A binder approaching ribosome-binding factor A faces a mixed chemical problem. The site offers a helix lined with glutamates and glutamines, a strand with backbone groups available for hydrogen bonding, and loops bearing greasy side chains. Covering the greasy parts releases water, which is favorable, but every polar group buried along the way needs a new partner. How does one small surface satisfy all three?

Here is the target: MSVRQEKFEGIIQQHLADIFQRNPEFVNREFVTISKVEVSPDLGYAKVFLSLIKIQNRAEMLRMVNLQNGQIRKQLASKIRNQARIVPELNFIIDDSLDYAFHMDAVLKKVHDEDERKRNENK

And here is our starting binder, a nanobody of 115 residues: EVQLVESGGGLVQAGESLRLSCAASGSNIFVVLWGWYRQPPGKQREGVAAINFNGQTLYAESVKGRFAISKANAKNTVYLQMNSLRPEDTAVYYCKVLYRGRFYWGQGTQVTVSS

The two are predicted to dock like this:
Amino acid sequence: MSVRQEKFEGIIQQHLADIFQRNPEFVNREFVTISKVEVSPDLGYAKVFLSLIKIQNRAEMLRMVNLQNGQIRKQLASKIRNQARIVPELNFIIDDSLDYAFHMDAVLKKVHDEDERKRNENK
Amino acid sequence: EVQLVESGGGLVQAGESLRLSCAASGSNIFVVLWGWYRQPPGKQREGVAAINFNGQTLYAESVKGRFAISKANAKNTVYLQMNSLRPEDTAVYYCKVLYRGRFYWGQGTQVTVSS
Repeated sequence: MSVRQEKFEGIIQQHLADIFQRNPEFVNREFVTISKVEVSPDLGYAKVFLSLIKIQNRAEMLRMVNLQNGQIRKQLASKIRNQARIVPELNFIIDDSLDYAFHMDAVLKKVHDEDERKRNENK
Repeated sequence: EVQLVESGGGLVQAGESLRLSCAASGSNIFVVLWGWYRQPPGKQREGVAAINFNGQTLYAESVKGRFAISKANAKNTVYLQMNSLRPEDTAVYYCKVLYRGRFYWGQGTQVTVSS
């Protein structure tokens, strides 16, 4: 992987993280981390790896981010206008290689308890 | 390569506060996820708190309302403010970071809370 690709990957990662911070609905308001970005050699295509601790919500989060792909890419284009000639096509991929399960007994319990509370409030 | 240095551990009495720090060494480090973990005596390591680049936070239920995670991006440093400490908070505390698709661990700092 070239230095140009690495630099561009970092730029995309930082801007996408900012876009998700400002537009939490794009990721279904989930706790989502962009774990890495991999860009094709021609800089026209980017794999964006998303990590979501709340495993049961991964499918819905991915559905939402895919529905919003065009809007996300549009905002990315405006942020990198002076840094790149090409705005890559975006492909959002669940990153399940992280060891979140190792540390998550207490955090997963917190997330589960929040879901139960919200369900009960809606009754 | 990322190296992590935790600091701020020590011996305190129940009800007191401590602030842990974890600094990531290296130039142009972009950490996307910071985590604090602890290993109580004779128990498995457990998650305590996490903060991502976006500023979203997660907490273990046992520390919610007492502990606060924060970051200083310009310093590549994450903090854990631990208030109203209890003897059951006694543990070795580790920071963990996600950088370029890989996790890195600190060496740990001891926190001991006496009754």

We number straight along each chain, without an antibody numbering scheme. Every structure and every effect on binding that we discuss is computed, and none is measured. Each design is built on the running best and compared with it.

We begin with the binder's leucine 33 to alanine, and following this mutation the binder is predicted to hold the target less tightly. Leu33, in CDR1, rests against the target's Phe31. With alanine, no reliable pose emerges. A lone methyl group probably cannot reach the ring that leucine covers, and we keep the starting sequence.

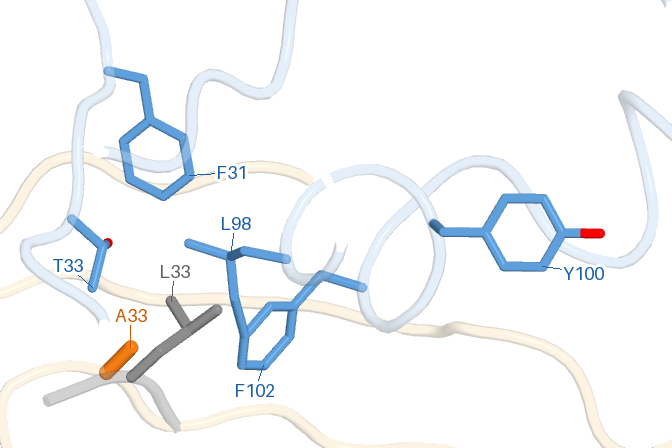
Leucine 33 to alanine near the target's Phe31, Thr33 and Phe102, with the old side chain gray, the new one orange and target residues blue. Dashes in these pictures mark polar contacts in a single prediction; the text counts only contacts that most of the models share.

The phenylalanine 53 to alanine variant is set against the running best, and its predicted binding is superior. In CDR2, the phenylalanine leans on the target's Ala17, whereas alanine only brushes Ala17 and Gln21. The binder shifts, and its Asn54 gains a hydrogen bond to the backbone of the target's Val32. Perhaps the ring was propping the loop away from that partner. This becomes the running best.

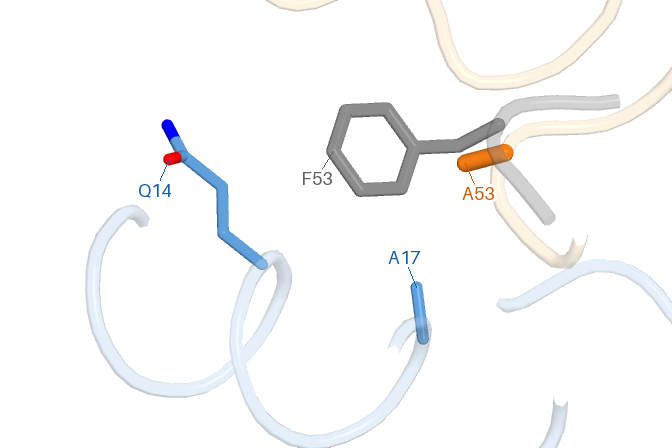
Phenylalanine 53 to alanine beside the target's Gln14 and Ala17.

In terms of binding, leucine 58 to valine with arginine 100 to asparagine presumably leaves the binder on par with the running best. In CDR2, Leu58 touches the target's Phe31 and Ile53, and valine keeps only Phe31. In CDR3, asparagine gives up the arginine's salt bridge to the target's Glu6 and finds no lasting partner. The pose moves, but the contacts do not explain why these losses cost nothing apparent. Neither mutation is kept.

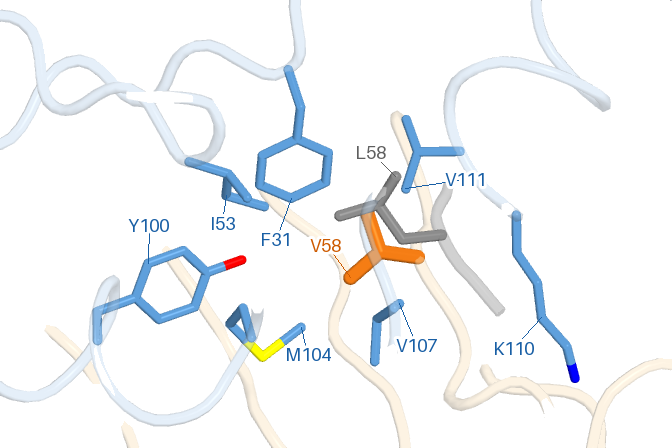
Leucine 58 to valine near the target's Phe31 and Ile53.

The design combining leucine 33 to valine and glutamine 56 to asparagine is predicted to perform worse than the running best. Valine trades the target's Phe31 for Phe102. In CDR2, Gln56 hydrogen bonds to the backbone of both Glu30 and Val32 on the target; asparagine, one carbon shorter, stays against Phe31 but keeps only the Val32 bond. The shifted binder also loses packing on the target's Thr33 and Ser35. Either shortening could be responsible, and we drop both.

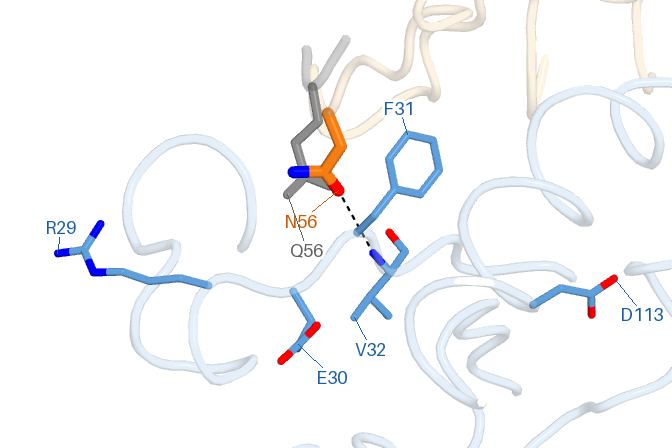
Glutamine 56 to asparagine beside the target's Glu30, Phe31 and Val32.

Now we evaluate asparagine 54 to valine, and the result is expected to be a far looser binder. Asn54 lies against the target's Gln21 and hydrogen bonds to its Val32 backbone. Valine is similar in size but has no side-chain donor or acceptor, and the complex finds no dependable arrangement. That suggests the amide helps locate CDR2, so asparagine stays.

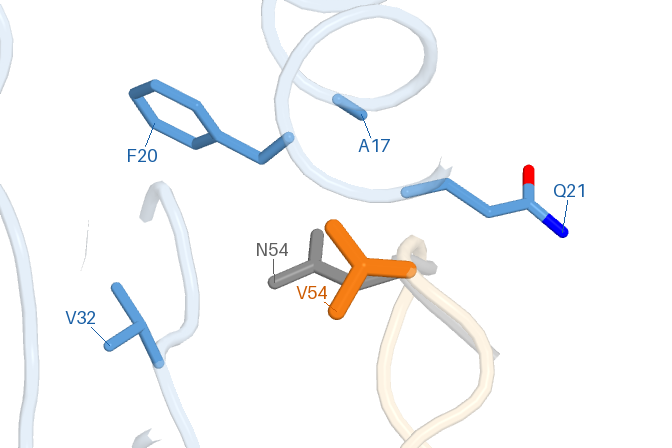
Asparagine 54 to valine near the target's Gln21 and Val32.

For phenylalanine 30 to leucine with tyrosine 99 to serine, the prediction is a gain of affinity. Leucine in CDR1 sits on the target's Gln13 and Gln14, as the ring did, while position 99 in CDR3 has no persistent contact in either form. The pose adjusts, losing Arg100's salt bridge and Phe103's contact with the target's Leu98. Smaller side chains may let the loops settle more comfortably, but the contacts do not explain the gain, and we cannot credit either mutation alone. Both go into the running best.

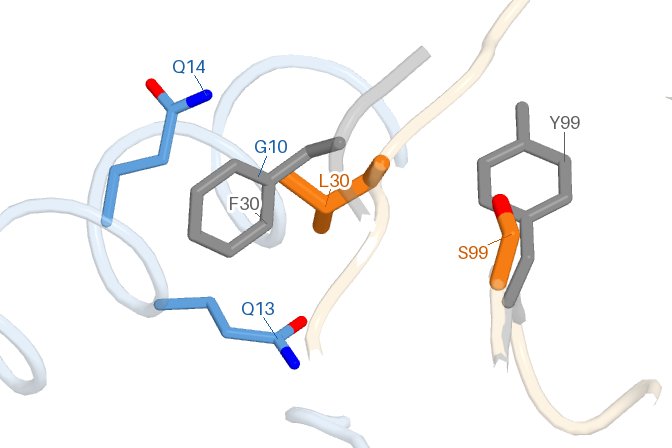
Phenylalanine 30 to leucine and tyrosine 99 to serine, with the target's Gly10, Gln13 and Gln14.

Following valine 32 to glycine, the binder should, by prediction, grip the target more tightly. This CDR1 valine presses on the target's Gln13 and Thr33; glycine merely grazes those two and Ile34. As the binder moves, its Asn52 lets go of Thr33, and its Gly101 gains a backbone-to-backbone hydrogen bond with the target's Ser35. Removing the side chain plausibly lets the two main chains approach. We carry glycine forward in the new running best.

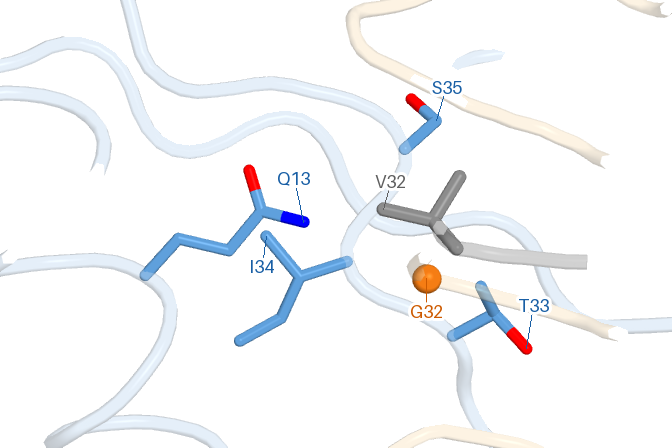
Valine 32 to glycine facing the target's Gln13, Thr33, Ile34 and Ser35.

Set against that running best, glycine 32 to histidine has far inferior computed binding. Where glycine hardly touches anything, histidine meets the target's Gln13, Ile34 and Ser35 and hydrogen bonds to the Ile34 backbone. But the binder is displaced, and its Leu30 loses the target's Gln14. The ring seems to act as a wedge between helix and strand, so we retain glycine.

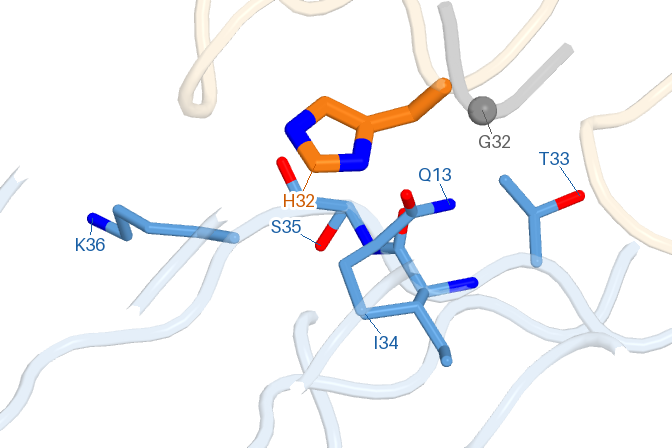
Glycine 32 to histidine among the target's Gln13, Thr33, Ile34 and Ser35.

As for leucine 33 to valine on its own, it presumably makes the binder far inferior to the running best. Leu33 by now spans two target rings, Phe31 and Phe102, and with valine no convincing pose appears. Valine is hydrophobic too, but it is shorter and branches next to the backbone. Together with the alanine result, this suggests that reach matters here, and leucine stays.

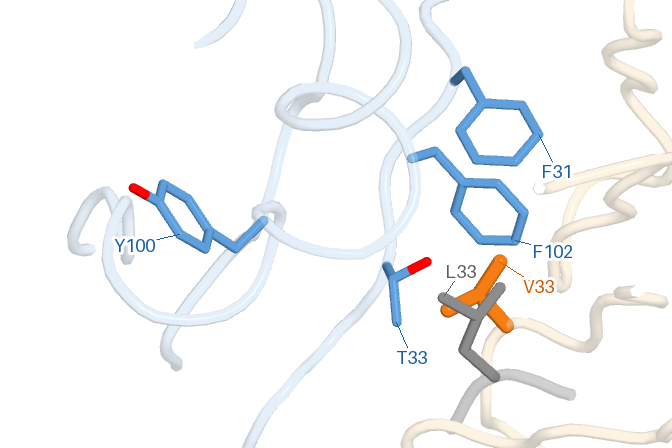
Leucine 33 to valine near the target's Phe31 and Phe102.

The leucine 98 to tryptophan variant is modelled as performing far worse against the target. The binder's Leu98, in CDR3, rests on the target's Ser35. Tryptophan keeps that contact and adds the target's own Leu98. In the altered pose, the binder's Leu33 also reaches that leucine, and framework Tyr37 and Lys96 engage the target's Phe102. Despite these additions, the bulky indole may be forcing a poorer overall fit. We set it aside.

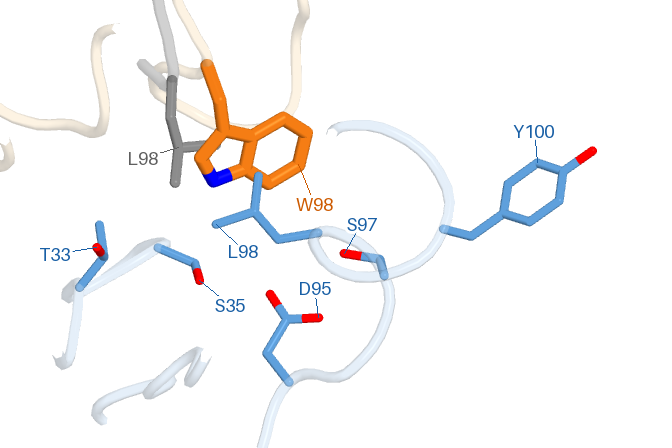
Leucine 98 to tryptophan near the target's Thr33, Ser35 and Leu98.

Next we evaluate phenylalanine 103 to lysine, and the resulting binder is predicted to be about as tight as the running best. This CDR3 ring, in the running best, is back against the target's Leu98. Lysine only skims Ser97, Leu98 and Ala101 as the pose adjusts. The position probably lies at the rim, where a charge can remain in water. With no gain, phenylalanine remains.

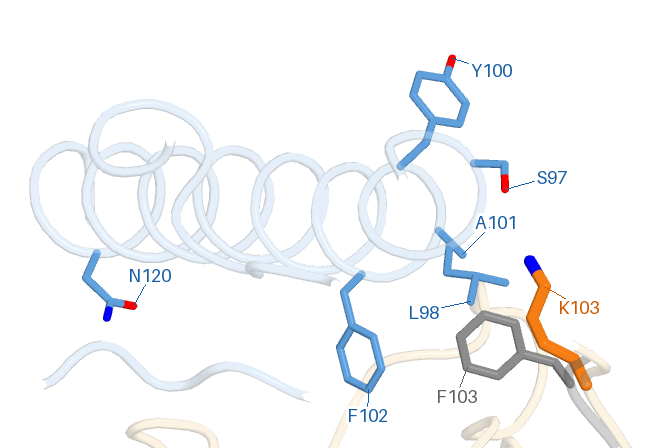
Phenylalanine 103 to lysine near the target's Ser97, Leu98 and Ala101.

For glycine 35 to aspartate, the predicted outcome is essentially no change in affinity. This glycine at the end of CDR1 has no regular target contact, and aspartate just grazes the target's Ala101, with some movement of the binder. The carboxylate appears to find room but no useful partner, and we do not adopt it.

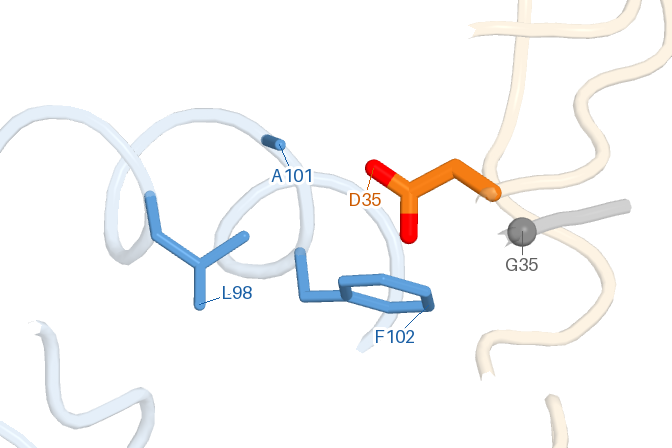
Glycine 35 to aspartate near the target's Leu98, Ala101 and Phe102.

Following asparagine 54 to phenylalanine and glycine 101 to leucine, binding is expected to be far weaker. The ring spreads over the target's Ala17, Phe20, Gln21, Val32 and Ile34, and its backbone bonds to Gln21, but the hydrogen bond to Val32 is gone. Leucine touches the target's Lys36, and glycine's backbone bond to Ser35 disappears. CDR1 slides as well: Val31 takes over the target's Gln13 and Gln14 from Leu30, and Asn28 loses its hydrogen bond to the target's Glu6. Added greasy surface apparently fails to replace directional bonds, though we cannot divide the blame. Both mutations are discarded.

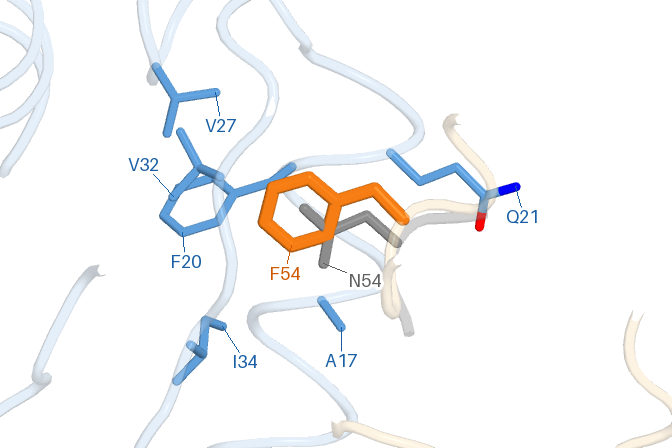
Asparagine 54 to phenylalanine among the target's Ala17, Phe20, Gln21, Val32 and Ile34.

When glycine 32 to asparagine is set against the running best, its computed binding is inferior. Unlike glycine, the amide hydrogen bonds to the target's Gln13 and Ile34 backbone and lies against Ile34 and Ser35. The binder shifts, and its Asn52 regains the target's Thr33. Yet valine, histidine and asparagine all trail glycine, so space or backbone freedom seems worth more here than local contacts. Glycine stays.

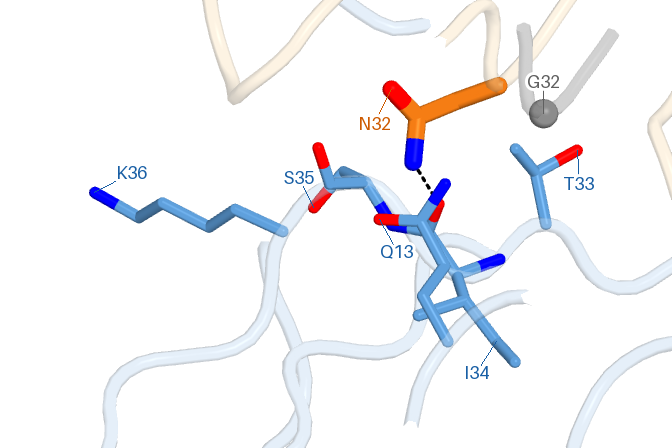
Glycine 32 to asparagine beside the target's Gln13, Ile34 and Ser35.

In terms of predicted binding, arginine 100 to valine leaves the binder far inferior to the running best. In the current pose, Arg100 hydrogen bonds to the backbone of the target's Glu6. Valine only brushes the target's Ser35, and the binder's Asn28 loses its own bond to Glu6 as the pose changes. Both links to that end of the helix are gone, and we keep arginine.

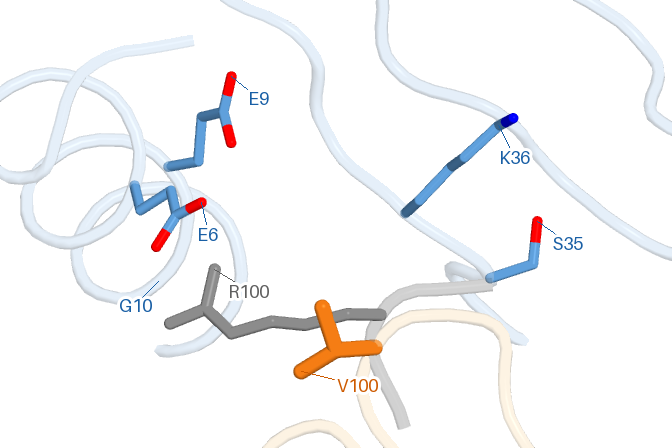
Arginine 100 to valine with the target's Glu6, Ser35 and Lys36.

The arginine 100 to threonine variant is likewise predicted to perform far worse. Threonine makes glancing contact with the target's Ser35 and Lys36, and again both bonds to Glu6 vanish, so a hydroxyl is no substitute. Remember, though, that asparagine was tolerated earlier, alongside another mutation. Arginine's reach may matter more in the present pose, or this loop may dislike side chains that branch beside the backbone. The running best is unchanged.

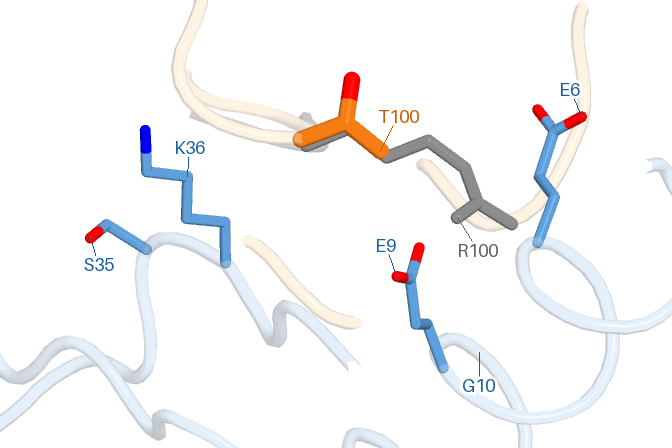
Arginine 100 to threonine with the target's Glu6, Ser35 and Lys36.

We now evaluate leucine 33 to methionine with glycine 101 to leucine, and the modelled result is a far looser binder. Methionine leaves the target's Phe31 and Phe102 for Tyr100 and Met104. Leu101 preserves the backbone bond to the target's Ser35 and adds packing on Ser35 and Lys36, so that bond alone is evidently not enough. Losing the aromatic contacts or crowding the strand could each explain the shifted, poorer fit. We take neither mutation.

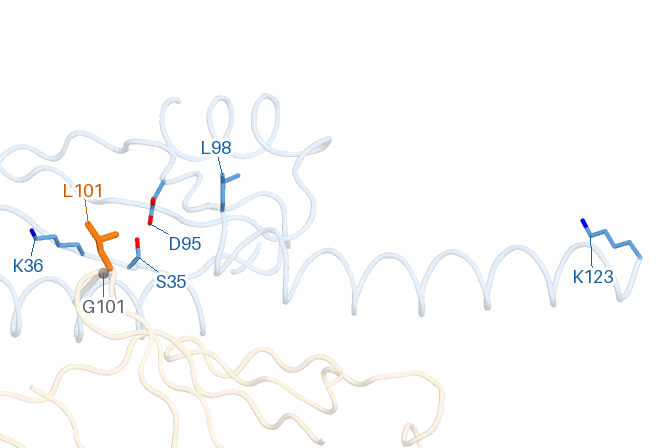
Glycine 101 to leucine beside the target's Ser35 and Lys36.

For leucine 33 to valine with asparagine 54 to glutamine, the prediction is a large loss of affinity. Leu33 was covering the target's two phenylalanines and Asn54 was bonding to its Val32 backbone; now there is no trustworthy pose to inspect. Valine alone already has this effect, so we learn little about glutamine, and both are left behind.

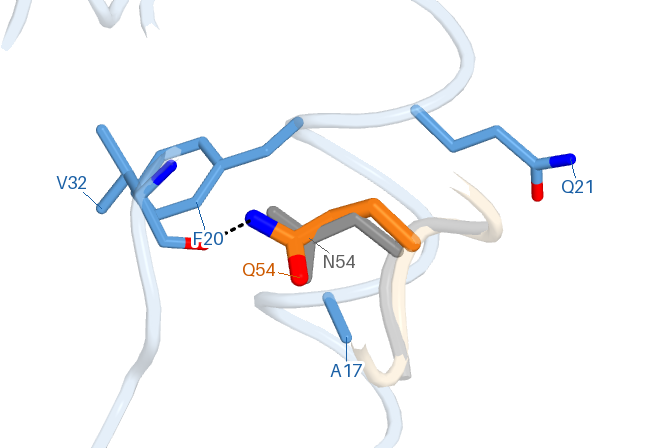
Asparagine 54 to glutamine near the target's Gln21 and Val32.

Our best design overall therefore carries phenylalanine 30 to leucine, valine 32 to glycine, phenylalanine 53 to alanine and tyrosine 99 to serine. It is predicted to bind far better than the start, with a confidently modelled interface.

Its sequence is: EVQLVESGGGLVQAGESLRLSCAASGSNILVGLWGWYRQPPGKQREGVAAINANGQTLYAESVKGRFAISKANAKNTVYLQMNSLRPEDTAVYYCKVLSRGRFYWGQGTQVTVSS

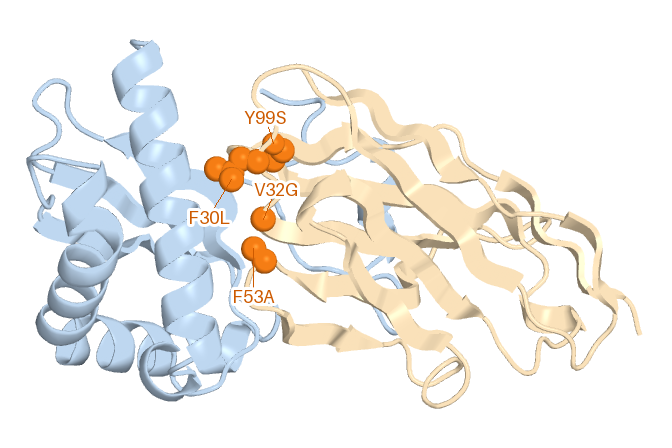
The whole final complex, with the target pale blue, the binder pale orange and the side chains that differ from the start as orange spheres.

So what does this target want? The predictions favor a leucine at binder position 33, reaching the target's Phe31 and Phe102, with Leu58 also covering Phe31. They favor amides at binder positions 52, 54 and 56, bonding to the target's backbone at Val32 and, for Gln56, at Glu30. Along the helix, the preferred design has Leu30 against the target's glutamines, and Asn28 and the long Arg100 holding its Glu6. At the target's Ser35, it has a moderately sized Leu98 and the backbone of Gly101, although that glycine is never changed alone. Binder positions 35 and 103 look more forgiving.

The predictions also favor room, with glycine at 32 and alanine at 53. They argue against shortening Leu33, replacing the amide at 54 with a hydrophobe, putting short branched residues at 100, or adding bulk at 32 or 98. Every mutation we keep makes a side chain smaller, which suggests that this site rewards a binder able to sit close enough to reach its backbone.